Q: The target is a PIN domain-containing protein from bacteria, possibly a single domain of it, and the binder is an 89-residue helical minibinder. How does the starting design sit?
Target sequence: MGIPFLLDTNFFIEAYRVSYPFDVVPSFWIKVKELAEQGKIISIDKVKKELLQNKDELSDWIIDNLPEVFFKDTSSVVPNYAKLTGWVYSKSGQYSQPAISEFLDADEADAWLIAYGMTYGNQIVTHETSNPNSRKRVMLPDAANPFDVTCIKTIDLFRALAVKI
Starting binder sequence: SFYEKVIEYLIELLERAEKADKKELYNIFADALAIIYLLRKYLTEEEVNKIQELLIKAAKGGSISYEEVIELINYIKKLAERVNEKIKQ

This is the structural model for those sequences.
Amino acid sequence: MGIPFLLDTNFFIEAYRVSYPFDVVPSFWIKVKELAEQGKIISIDKVKKELLQNKDELSDWIIDNLPEVFFKDTSSVVPNYAKLTGWVYSKSGQYSQPAISEFLDADEADAWLIAYGMTYGNQIVTHETSNPNSRKRVMLPDAANPFDVTCIKTIDLFRALAVKI
Amino acid sequence: SFYEKVIEYLIELLERAEKADKKELYNIFADALAIIYLLRKYLTEEEVNKIQELLIKAAKGGSISYEEVIELINYIKKLAERVNEKIKQ
């Protein structure tokens, strides 16, 4: 069994609100549940916290359908999180202080996802796109790249896992 | 239990710092500062700022005495112990 793919918050939010709403494409959610039960996809505790804050139909589905082990504890990745802290401060000539502060907010999942991928070798599934000249926001792919953490889209995940919905 | 594990790692870092050479010591303190920032909701701004100032002072001149290292380590250990006790309540 290969290394599981690591899902960001926006994988779920964009699917729920835009691409795969429950009432139109329930097969997507059946498949997500199957992949999670097989251990082929995972996420982290910080993403769980972000998803459950909305207290909506998606948060209910997460609680009812995903195994407890799907959301990994991030305390083991703190060493690599610290390296990301050093990296983003080295970019203070590019990024504004509010952008750096947001990226390093302990409740913001992006840095933790990258630290997890640095630690365990997971690829991150995200809809965020690279913007290497950004000043206002640290984009997840741009922060992942210096650490050789790969970011892919939902379609690439499905192709990698031979998923048909 | 997330923060209890974070504190355990911080304490391990500080124990390594007592035996570290100068180059390794700077890397350990950088990691420790990142962890202190994670714990900041359990600390006062004054406590966080004091650690930041001490680390910046050490980096600025390129020289930090062994006595200053041990004082910083002991200070951070005391903060970590207090936070750990608060979390267990």
């Amino acid at each position: 069994m290969g290394i599981p793919f690591l899902l960001d918050t926006n994988f779920f939010i964009e699917a729920y609100r835009v691409s795969y709403p429950f009432d139109v494409v329930p097969s997507f959610w059946i498949k997500v549940k199957e992949l999670a039960e097989q251990g082929k996809i995972i996420s982290i505790d910080k993403v769980k916290k972000e998803l459950l804050q909305n207290k909506d139909e998606l948060s209910d589905w997460i609680i009812d359908n995903l195994p407890e082990v799907f959301f990994k504890d991030t305390s083991s990745v703190v060493p690599n999180y610290a390296k990301l802290t050093g990296w983003v401060y080295s970019k203070s000539g590019q990024y504004s202080q509010p952008a750096i502060s947001e990226f390093l907010d302990a409740d913001e999942a992006d840095a933790w996802l990258i630290a997890y991928g640095m630690t365990y070798g997971n690829q991150i599934v995200t809809h965020e796109t690279s913007n290497p000249n950004s000043r206002k926001r640290v984009m997840l792919p741009d922060a992942a790249n210096p650490f050789d953490v790969t970011c892919i889209k939902t379609i690439d995940l499905f192709r990698a896992l031979a998923v048909k919905i | 239990s997330f923060y209890e594990k974070v504190i355990e790692y911080l304490i391990e870092l500080l124990e390594r710092a007592e035996k570290a050479d100068k180059k390794e010591l700077y890397n350990i303190f950088a990691d420790a500062l990142a962890i202190i920032y994670l714990l900041r909701k359990y600390l006062t701004e004054e406590e966080v700022n004091k650690i930041q100032e001490l680390l910046i002072k050490a980096a600025k001149g390129g020289s930090i005495s062994y006595e200053e290292v041990i004082e910083l380590i002991n200070y951070i250990k005391k903060l970590a112990e207090r936070v750990n006790e608060k979390i267990k309540q």

A: Everything here is computed, structures and outcomes alike: the verdicts reflect predicted interface quality, with no experiment behind them. In the model, the binder's first two helices lie against the target. On helix 1, Phe2 meets the target's Thr74, Ser75 and Trp112, Lys5 forms a salt bridge with Asp73 and rests on Ser75, and Tyr9 covers Val78 and Pro79. On helix 2, Asp31 touches Ala82, Ala34 sits on Ala82 and Thr85, Ile35 meets Val78, and Leu38 reaches Tyr81, Ala106 and Trp112.

Q: Step 1 is Asp31Ser/Leu38Glu, both on helix 2, where Asp31 touches the target's Ala82 and Leu38 sits among Tyr81, Ala106 and Trp112. Statement: this pair would impair recognition of the target. True?

A: True, recognition is predicted to be badly impaired, and the template stays as it is. The model no longer places the binder reliably, so no new contacts can be read. Glu38 probably puts a charge where a greasy side chain met aromatic rings, though the pair isn't separated.

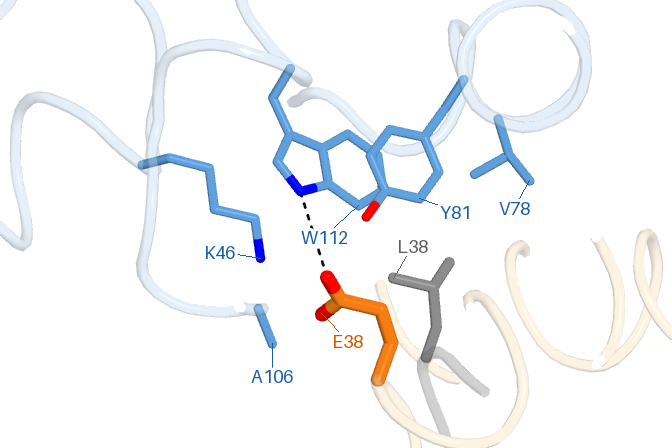
Close-up of Leu38Glu near the target's Lys46, Val78, Tyr81, Ala106 and Trp112, with the old side chain gray, the new one orange and the target's residues blue. Dashes in these pictures mark polar contacts in a single prediction; the text follows the consensus of the predictions, so the two can differ.

Q: Step 2 is Lys5Ser/Tyr9Asp on helix 1. Lys5 pairs with the target's Asp73 and rests on Ser75; Tyr9 covers Val78 and Pro79. What would you expect?

A: Expect much weaker binding, by prediction. The template is kept, and again there is no dependable pose to read. The likely cost is a lost positive charge facing Asp73, a lost aromatic ring over Val78 and Pro79, or both.

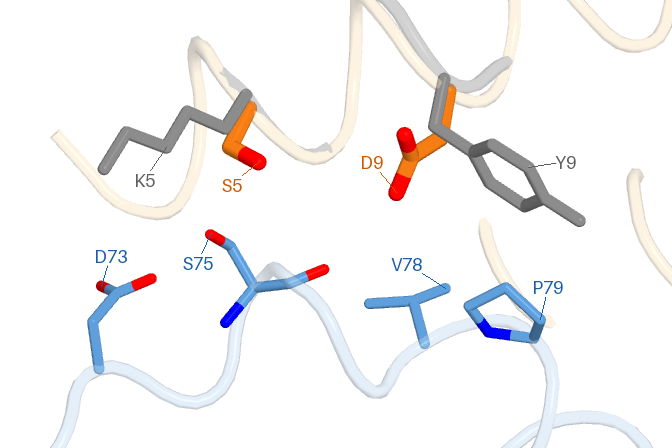
Close-up of Lys5Ser and Tyr9Asp, laid onto the earlier design's pose, with the target's Asp73, Ser75, Val78 and Pro79.

Q: Step 3 is Gln52Glu on helix 3, at a position with no steady target contact. How would it change the interaction?

A: It is predicted to strengthen it, so Gln52Glu joins the template. Glu52 still makes no steady contact, while the binder's Tyr37 now lies on the target's Tyr89. The contacts don't show how a new charge at position 52 would bring that about.

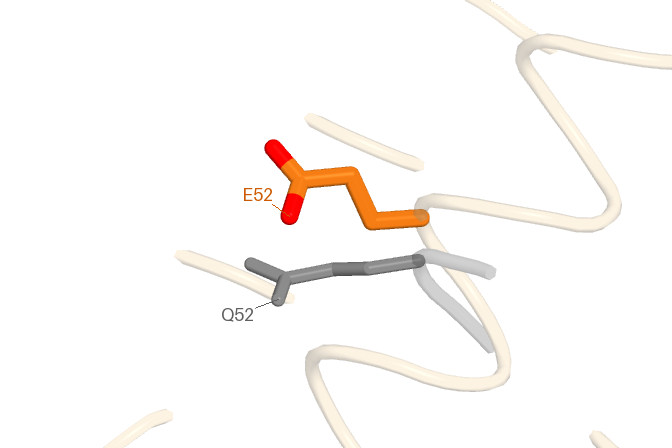
Close-up of Gln52Glu, with no target residue close enough to be drawn.

Q: Step 4 is Tyr9Glu/Tyr37Ser. Tyr9, on helix 1, covers the target's Val78 and Pro79; Tyr37, on helix 2, lies on Tyr89. Statement: this would impair recognition. True?

A: Not true; recognition is predicted to improve, and both substitutions enter the template. Glu9 keeps only Pro79 and Ser37 touches nothing steadily, but the binder's Ile35 now meets Val78, and Leu55 on helix 3 reaches Thr85 and Tyr89. Those greasy contacts may make up for the lost tyrosines.

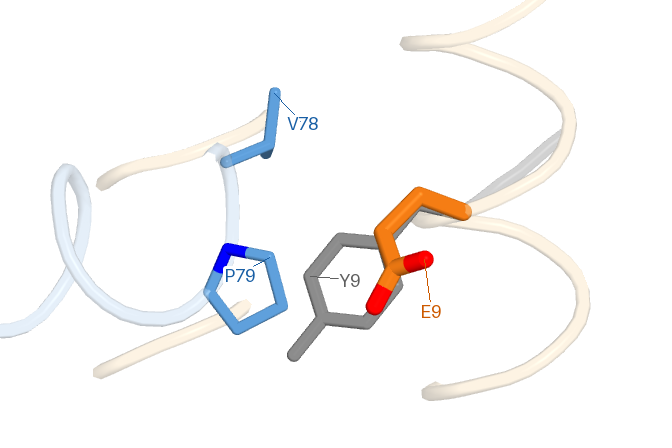
Close-up of Tyr9Glu beside the target's Val78 and Pro79.

Q: Step 5 is Phe2Gln/Leu38Val. Phe2 now touches the target's Lys46, Ser75 and Trp112, and Leu38 touches Tyr81 and Trp112. What would you expect?

A: Expect much weaker predicted binding; the template is unchanged. The pose is too uncertain to yield contacts. Both changes probably thin out the greasy surface facing Trp112, one by polarity and the other by size, but their shares are unknown.

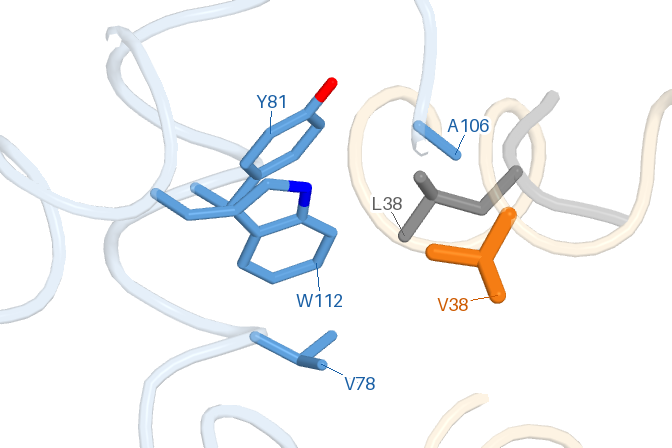
Close-up of Leu38Val, laid onto the earlier design's pose, with the target's Val78, Tyr81, Ala106 and Trp112.

Q: Step 6 is Glu52Tyr/Ile56Val on helix 3. Glu52 only grazes the target's Tyr89, while Ile56 rests on it. How would the pair change the interaction?

A: It is predicted to weaken it severely, so neither is carried forward. With no trustworthy pose, the contacts can't say why. One side chain grows and the other shrinks, so the fit around Tyr89 may suffer.

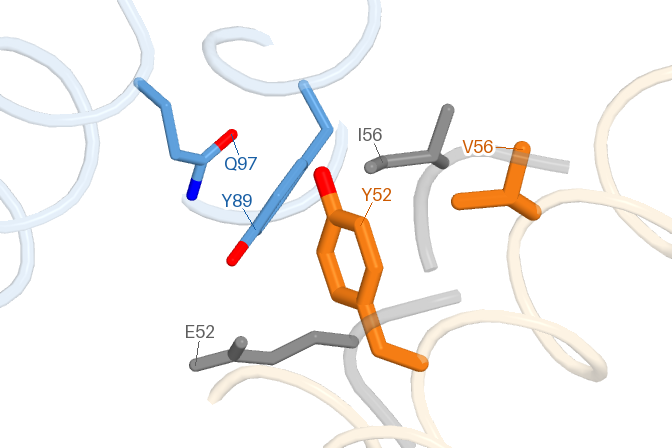
Close-up of Glu52Tyr and Ile56Val, laid onto the earlier design's pose, with the target's Tyr89 and Gln97.

Q: Step 7 is Ile56Leu alone, again where the binder rests on the target's Tyr89. Statement: it would impair recognition. True?

A: True, and the predicted loss is large; the template keeps Ile56. No reliable contacts emerge. Leucine is as greasy as isoleucine and about the same size, so only a difference in shape is left to suspect, and nothing here confirms it.

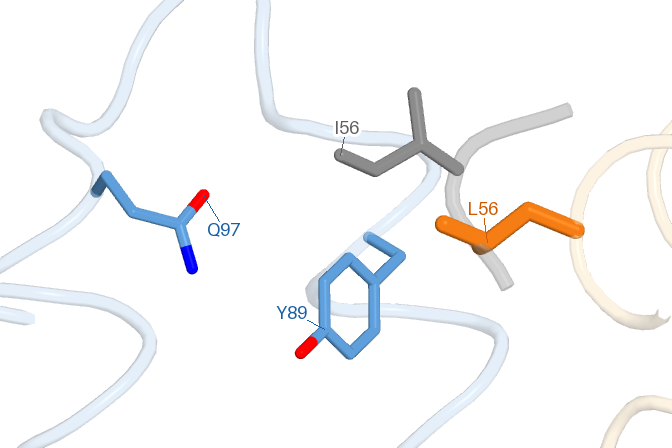
Close-up of Ile56Leu, laid onto the earlier design's pose, with the target's Tyr89 and Gln97.

Q: Step 8 is Glu9His on helix 1, where Glu9 touches the target's Pro79. What would you expect?

A: Expect much weaker binding, according to the model; Glu9 stays in the template. The binder isn't placed with any confidence. The swap removes a negative charge and adds a ring, but the contacts don't explain so large a drop.

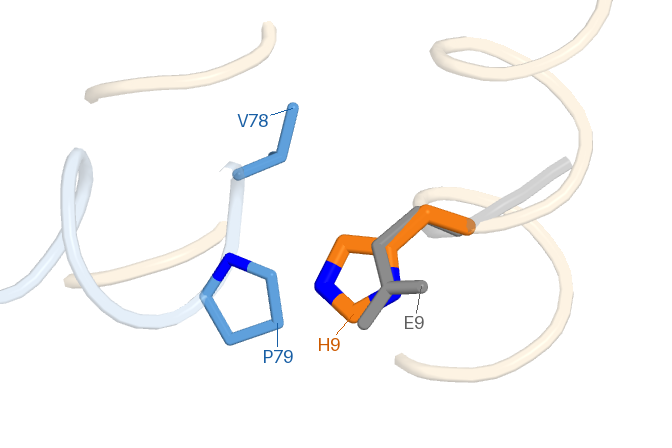
Close-up of Glu9His with the target's Val78 and Pro79.

Q: Step 9 is Leu38Phe/Glu52Phe/Ala59Val. Leu38 touches the target's Tyr81 and Trp112, Glu52 grazes Tyr89, and Ala59, on helix 3, rests on Tyr89 and Ser90. How would the three change the interaction?

A: They are predicted to weaken it greatly, and the template holds. No clear pose comes out. All three side chains become bulkier, so crowding is a fair guess, though no single one can be blamed.

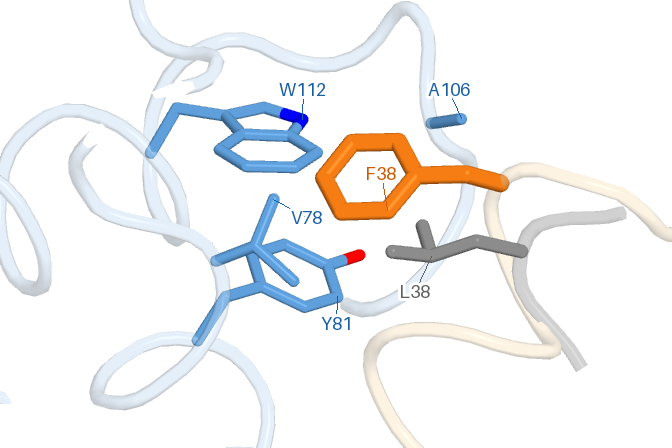
Close-up of Leu38Phe, laid onto the earlier design's pose, with the target's Val78, Tyr81, Ala106 and Trp112.

Q: Step 10 is Glu9His/Asn49Glu. Glu9 touches the target's Pro79; Asn49, on helix 3, has no steady contact. Statement: this would impair recognition. True?

A: Not true; recognition is predicted to improve, and both join the template. His9 hydrogen-bonds to the backbone of the target's Ser75 and covers Val78 and Pro79, while Leu55 lets go of Thr85. Histidine can offer both polarity and a ring here. Yet alone in step 8 it fares far worse, and Glu49 touches nothing, so its part remains unexplained.

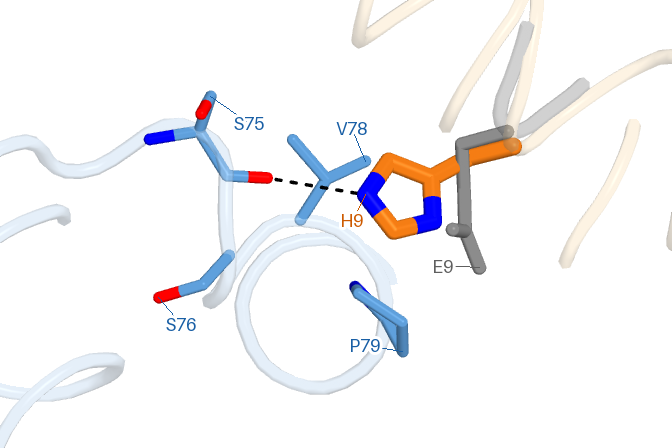
Close-up of Glu9His with the target's Ser75, Ser76, Val78 and Pro79.

Q: Step 11 is Phe2Asp/Tyr3Trp/Lys5His on helix 1. Phe2 touches the target's Lys46, Ser75 and Trp112, Tyr3 grazes Ala106, and Lys5 rests on Ser75. What would you expect?

A: Expect far weaker predicted binding, with the template unchanged. No contacts can be trusted. Asp2 likely hurts by replacing an aromatic ring with a charge beside Trp112, but the other two changes may contribute.

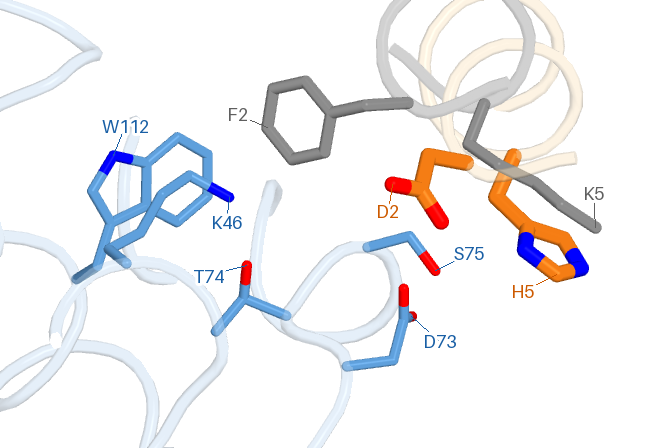
Close-up of Phe2Asp and Lys5His with the target's Lys46, Asp73, Thr74, Ser75 and Trp112.

Q: Step 12 is Leu38Trp/Ala59Gln. Leu38 touches the target's Tyr81 and Trp112; Ala59 touches Tyr89 and Ser90. How would the pair change the interaction?

A: It is predicted to weaken it sharply, so the template keeps Leu38 and Ala59. Trp38 meets Val78, Tyr81 and Ala82 and hydrogen-bonds to Thr85, but misses Trp112. Gln59 adds Gly86 to Tyr89 and Ser90, and His9 loses its bond to Ser75. More contacts at the changed positions don't help; the added bulk may disturb the fit.

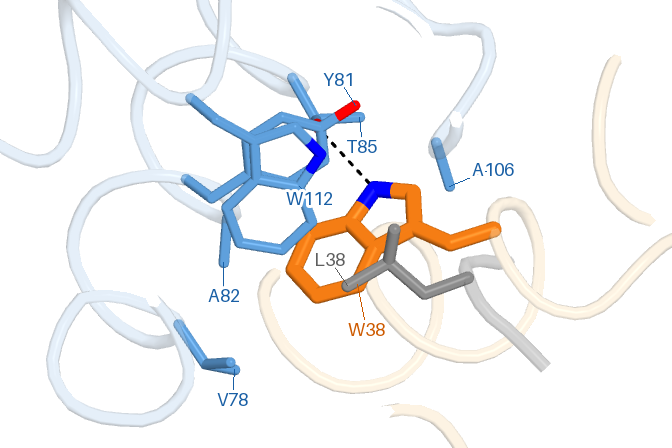
Close-up of Leu38Trp with the target's Val78, Tyr81, Ala82, Thr85, Ala106 and Trp112.

Q: Step 13 is Ser37Arg/Tyr42Phe/Leu72Asn, with the first two on helix 2 and the third on helix 4. None of the old residues has a steady target contact. Statement: this would impair recognition. True?

A: Not true; recognition is predicted to improve, and all three enter the template. Arg37 hydrogen-bonds to Tyr89 and to the backbone of Leu104, and lies against both residues. The binder's Arg40 also bonds to Leu104's backbone, and Leu55 regains Thr85. Long, polar Arg37 plausibly helps, while Phe42 and Asn72 touch nothing steadily.

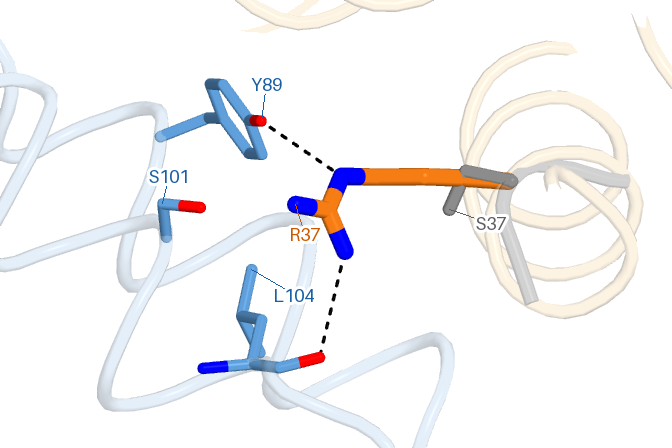
Close-up of Ser37Arg with the target's Tyr89, Ser101 and Leu104.

Q: Step 14 is Lys50Arg/Ala59Gly on helix 3. Lys50 has no steady contact; Ala59 rests on the target's Ser90. What would you expect?

A: Expect roughly unchanged predicted binding; the template stays put. Arg50 still touches nothing steadily, and Gly59 just grazes Ser90. Position 50 keeps its positive charge and position 59 loses very little, which fits a flat result.

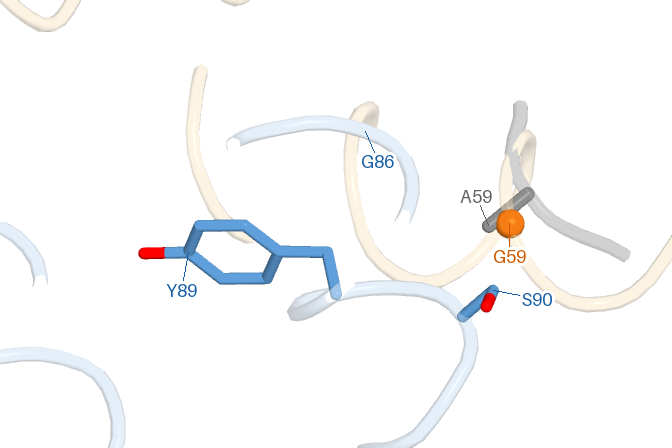
Close-up of Ala59Gly with the target's Gly86, Tyr89 and Ser90.

Q: Step 15 is Ala30Arg/Ala59Gly. Ala30, on helix 2, has no steady contact, and Ala59 rests on the target's Ser90. How would the pair change the interaction?

A: By prediction it likely doesn't change it, and neither is adopted. Arg30 hydrogen-bonds to the backbone of Gly86, but Asp31 loses Ala82 and Gly59 barely meets Ser90. Gain and loss may cancel.

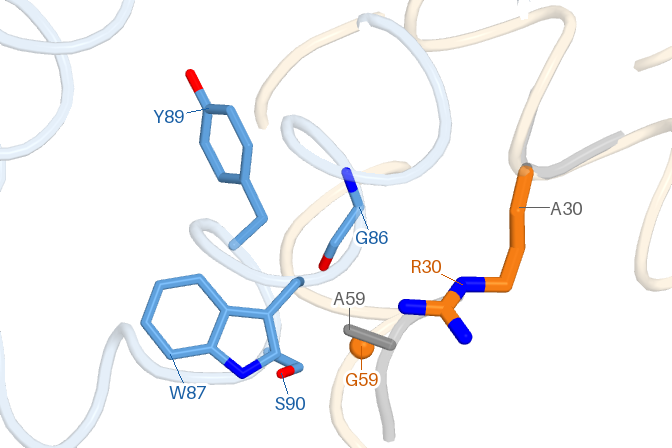
Close-up of Ala30Arg and Ala59Gly with the target's Gly86, Trp87, Tyr89 and Ser90.

Q: Step 16 is Ile56Leu/Ala59Gly on helix 3, where Ile56 rests on the target's Tyr89 and Ala59 on Ser90. Statement: this would impair recognition. True?

A: Not true; recognition is predicted to hold steady, and the template is kept. Leu56 touches Tyr89 and Gln97, Gly59 grazes Tyr89 and Ser90, and Leu38 gains Val78. The leucine that fares so badly alone in step 7 is tolerated here. The template differs and Gly59 may leave more room, but the two effects aren't separated.

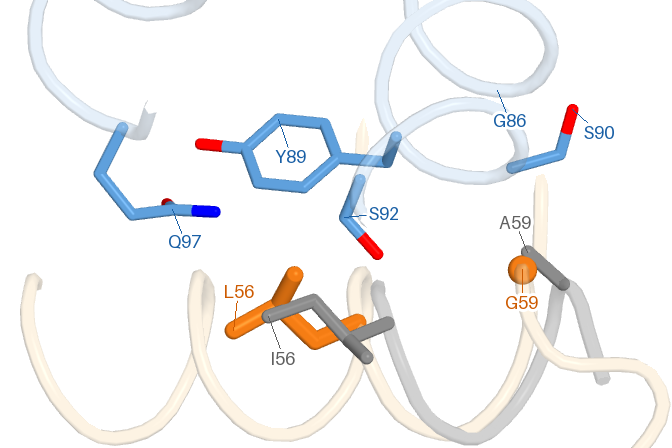
Close-up of Ile56Leu and Ala59Gly with the target's Gly86, Tyr89, Ser90, Ser92 and Gln97.

Q: Step 17 is Asp31Glu/Asn84Glu. Asp31 touches the target's Ala82 and Lys83 and forms a salt bridge with Lys83; Asn84, on helix 4, has no steady contact. What would you expect?

A: Expect much weaker predicted binding; the template keeps Asp31 and Asn84. Glu31 still touches Ala82 and Lys83 but without the salt bridge, Arg37 no longer lies on Tyr89, and Arg40 loses Leu104. Glu31 has the same charge on a longer side chain, which may suit Lys83 less well. Glu84 touches nothing, yet it isn't cleared.

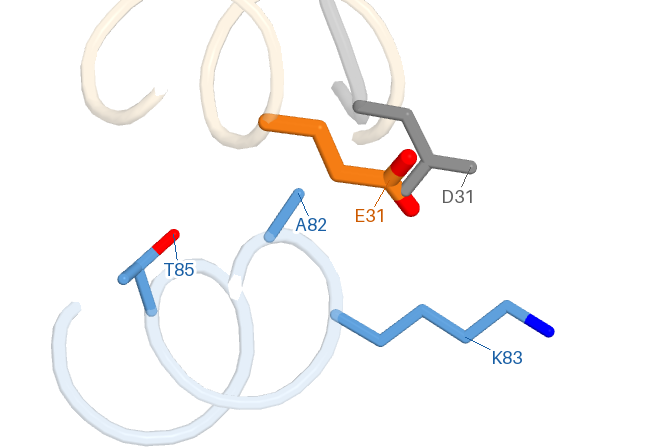
Close-up of Asp31Glu with the target's Ala82, Lys83 and Thr85.

Q: Step 18 is Phe2Thr alone, where Phe2 touches the target's Ser75 and Trp112. How would it change the interaction?

A: It is predicted to weaken it greatly, so Phe2 stays. Thr2 has no steady contact, Asp31 loses Ala82, and Arg40 loses Leu104's backbone. Threonine is smaller and has no aromatic ring to set against Trp112, the probable reason.

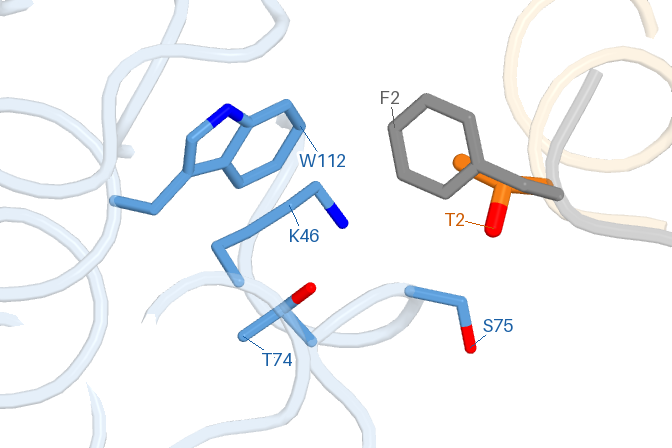
Close-up of Phe2Thr with the target's Lys46, Thr74, Ser75 and Trp112.

Q: Which design is the overall best, and what does it carry?

A: It is the template from step 13, predicted to be far better than the start. It carries Tyr9His, Tyr37Arg, Tyr42Phe, Asn49Glu, Gln52Glu and Leu72Asn.
Final binder sequence: SFYEKVIEHLIELLERAEKADKKELYNIFADALAIIRLLRKFLTEEEVEKIEELLIKAAKGGSISYEEVIENINYIKKLAERVNEKIKQ

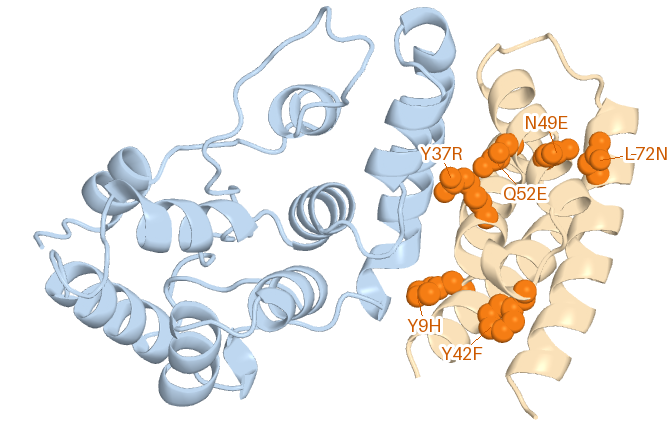
The whole final complex, with the target pale blue, the binder pale orange, and the side chains that differ from the start shown as orange spheres.

Q: What, then, does this target want from a binder?

A: The predictions favor a greasy core edged with well-placed polar groups. Phe2 should stay aromatic against Trp112: threonine alone is costly there, and glutamine and aspartate fail in company. Leu38, between Tyr81 and Trp112, is best left alone, since glutamate, valine, phenylalanine and tryptophan all come with large losses, though always alongside other changes. Ala34, Ile35 and Leu55 add small or greasy contacts around Val78, Ala82, Thr85 and Tyr89, but are never varied.

At the edges, Arg37 suits Tyr89 and the backbone of Leu104, with Arg40 alongside. Asp31 suits Lys83, and neither serine nor glutamate replaces it successfully, again in combinations. Lys5 is best kept, with the same caution. His9 works beside Ser75 and Pro79, but only in the step that also brings Glu49.

On helix 3, Ile56 is the safer choice against Tyr89, because leucine's result depends on its surroundings. Position 59 wants something small: glycine passes in every pairing, while valine and glutamine appear only in failing sets. What the predictions advise against is charge or lost bulk near Trp112, extra bulk at positions 38 and 59, and judging a substitution by its number of contacts alone.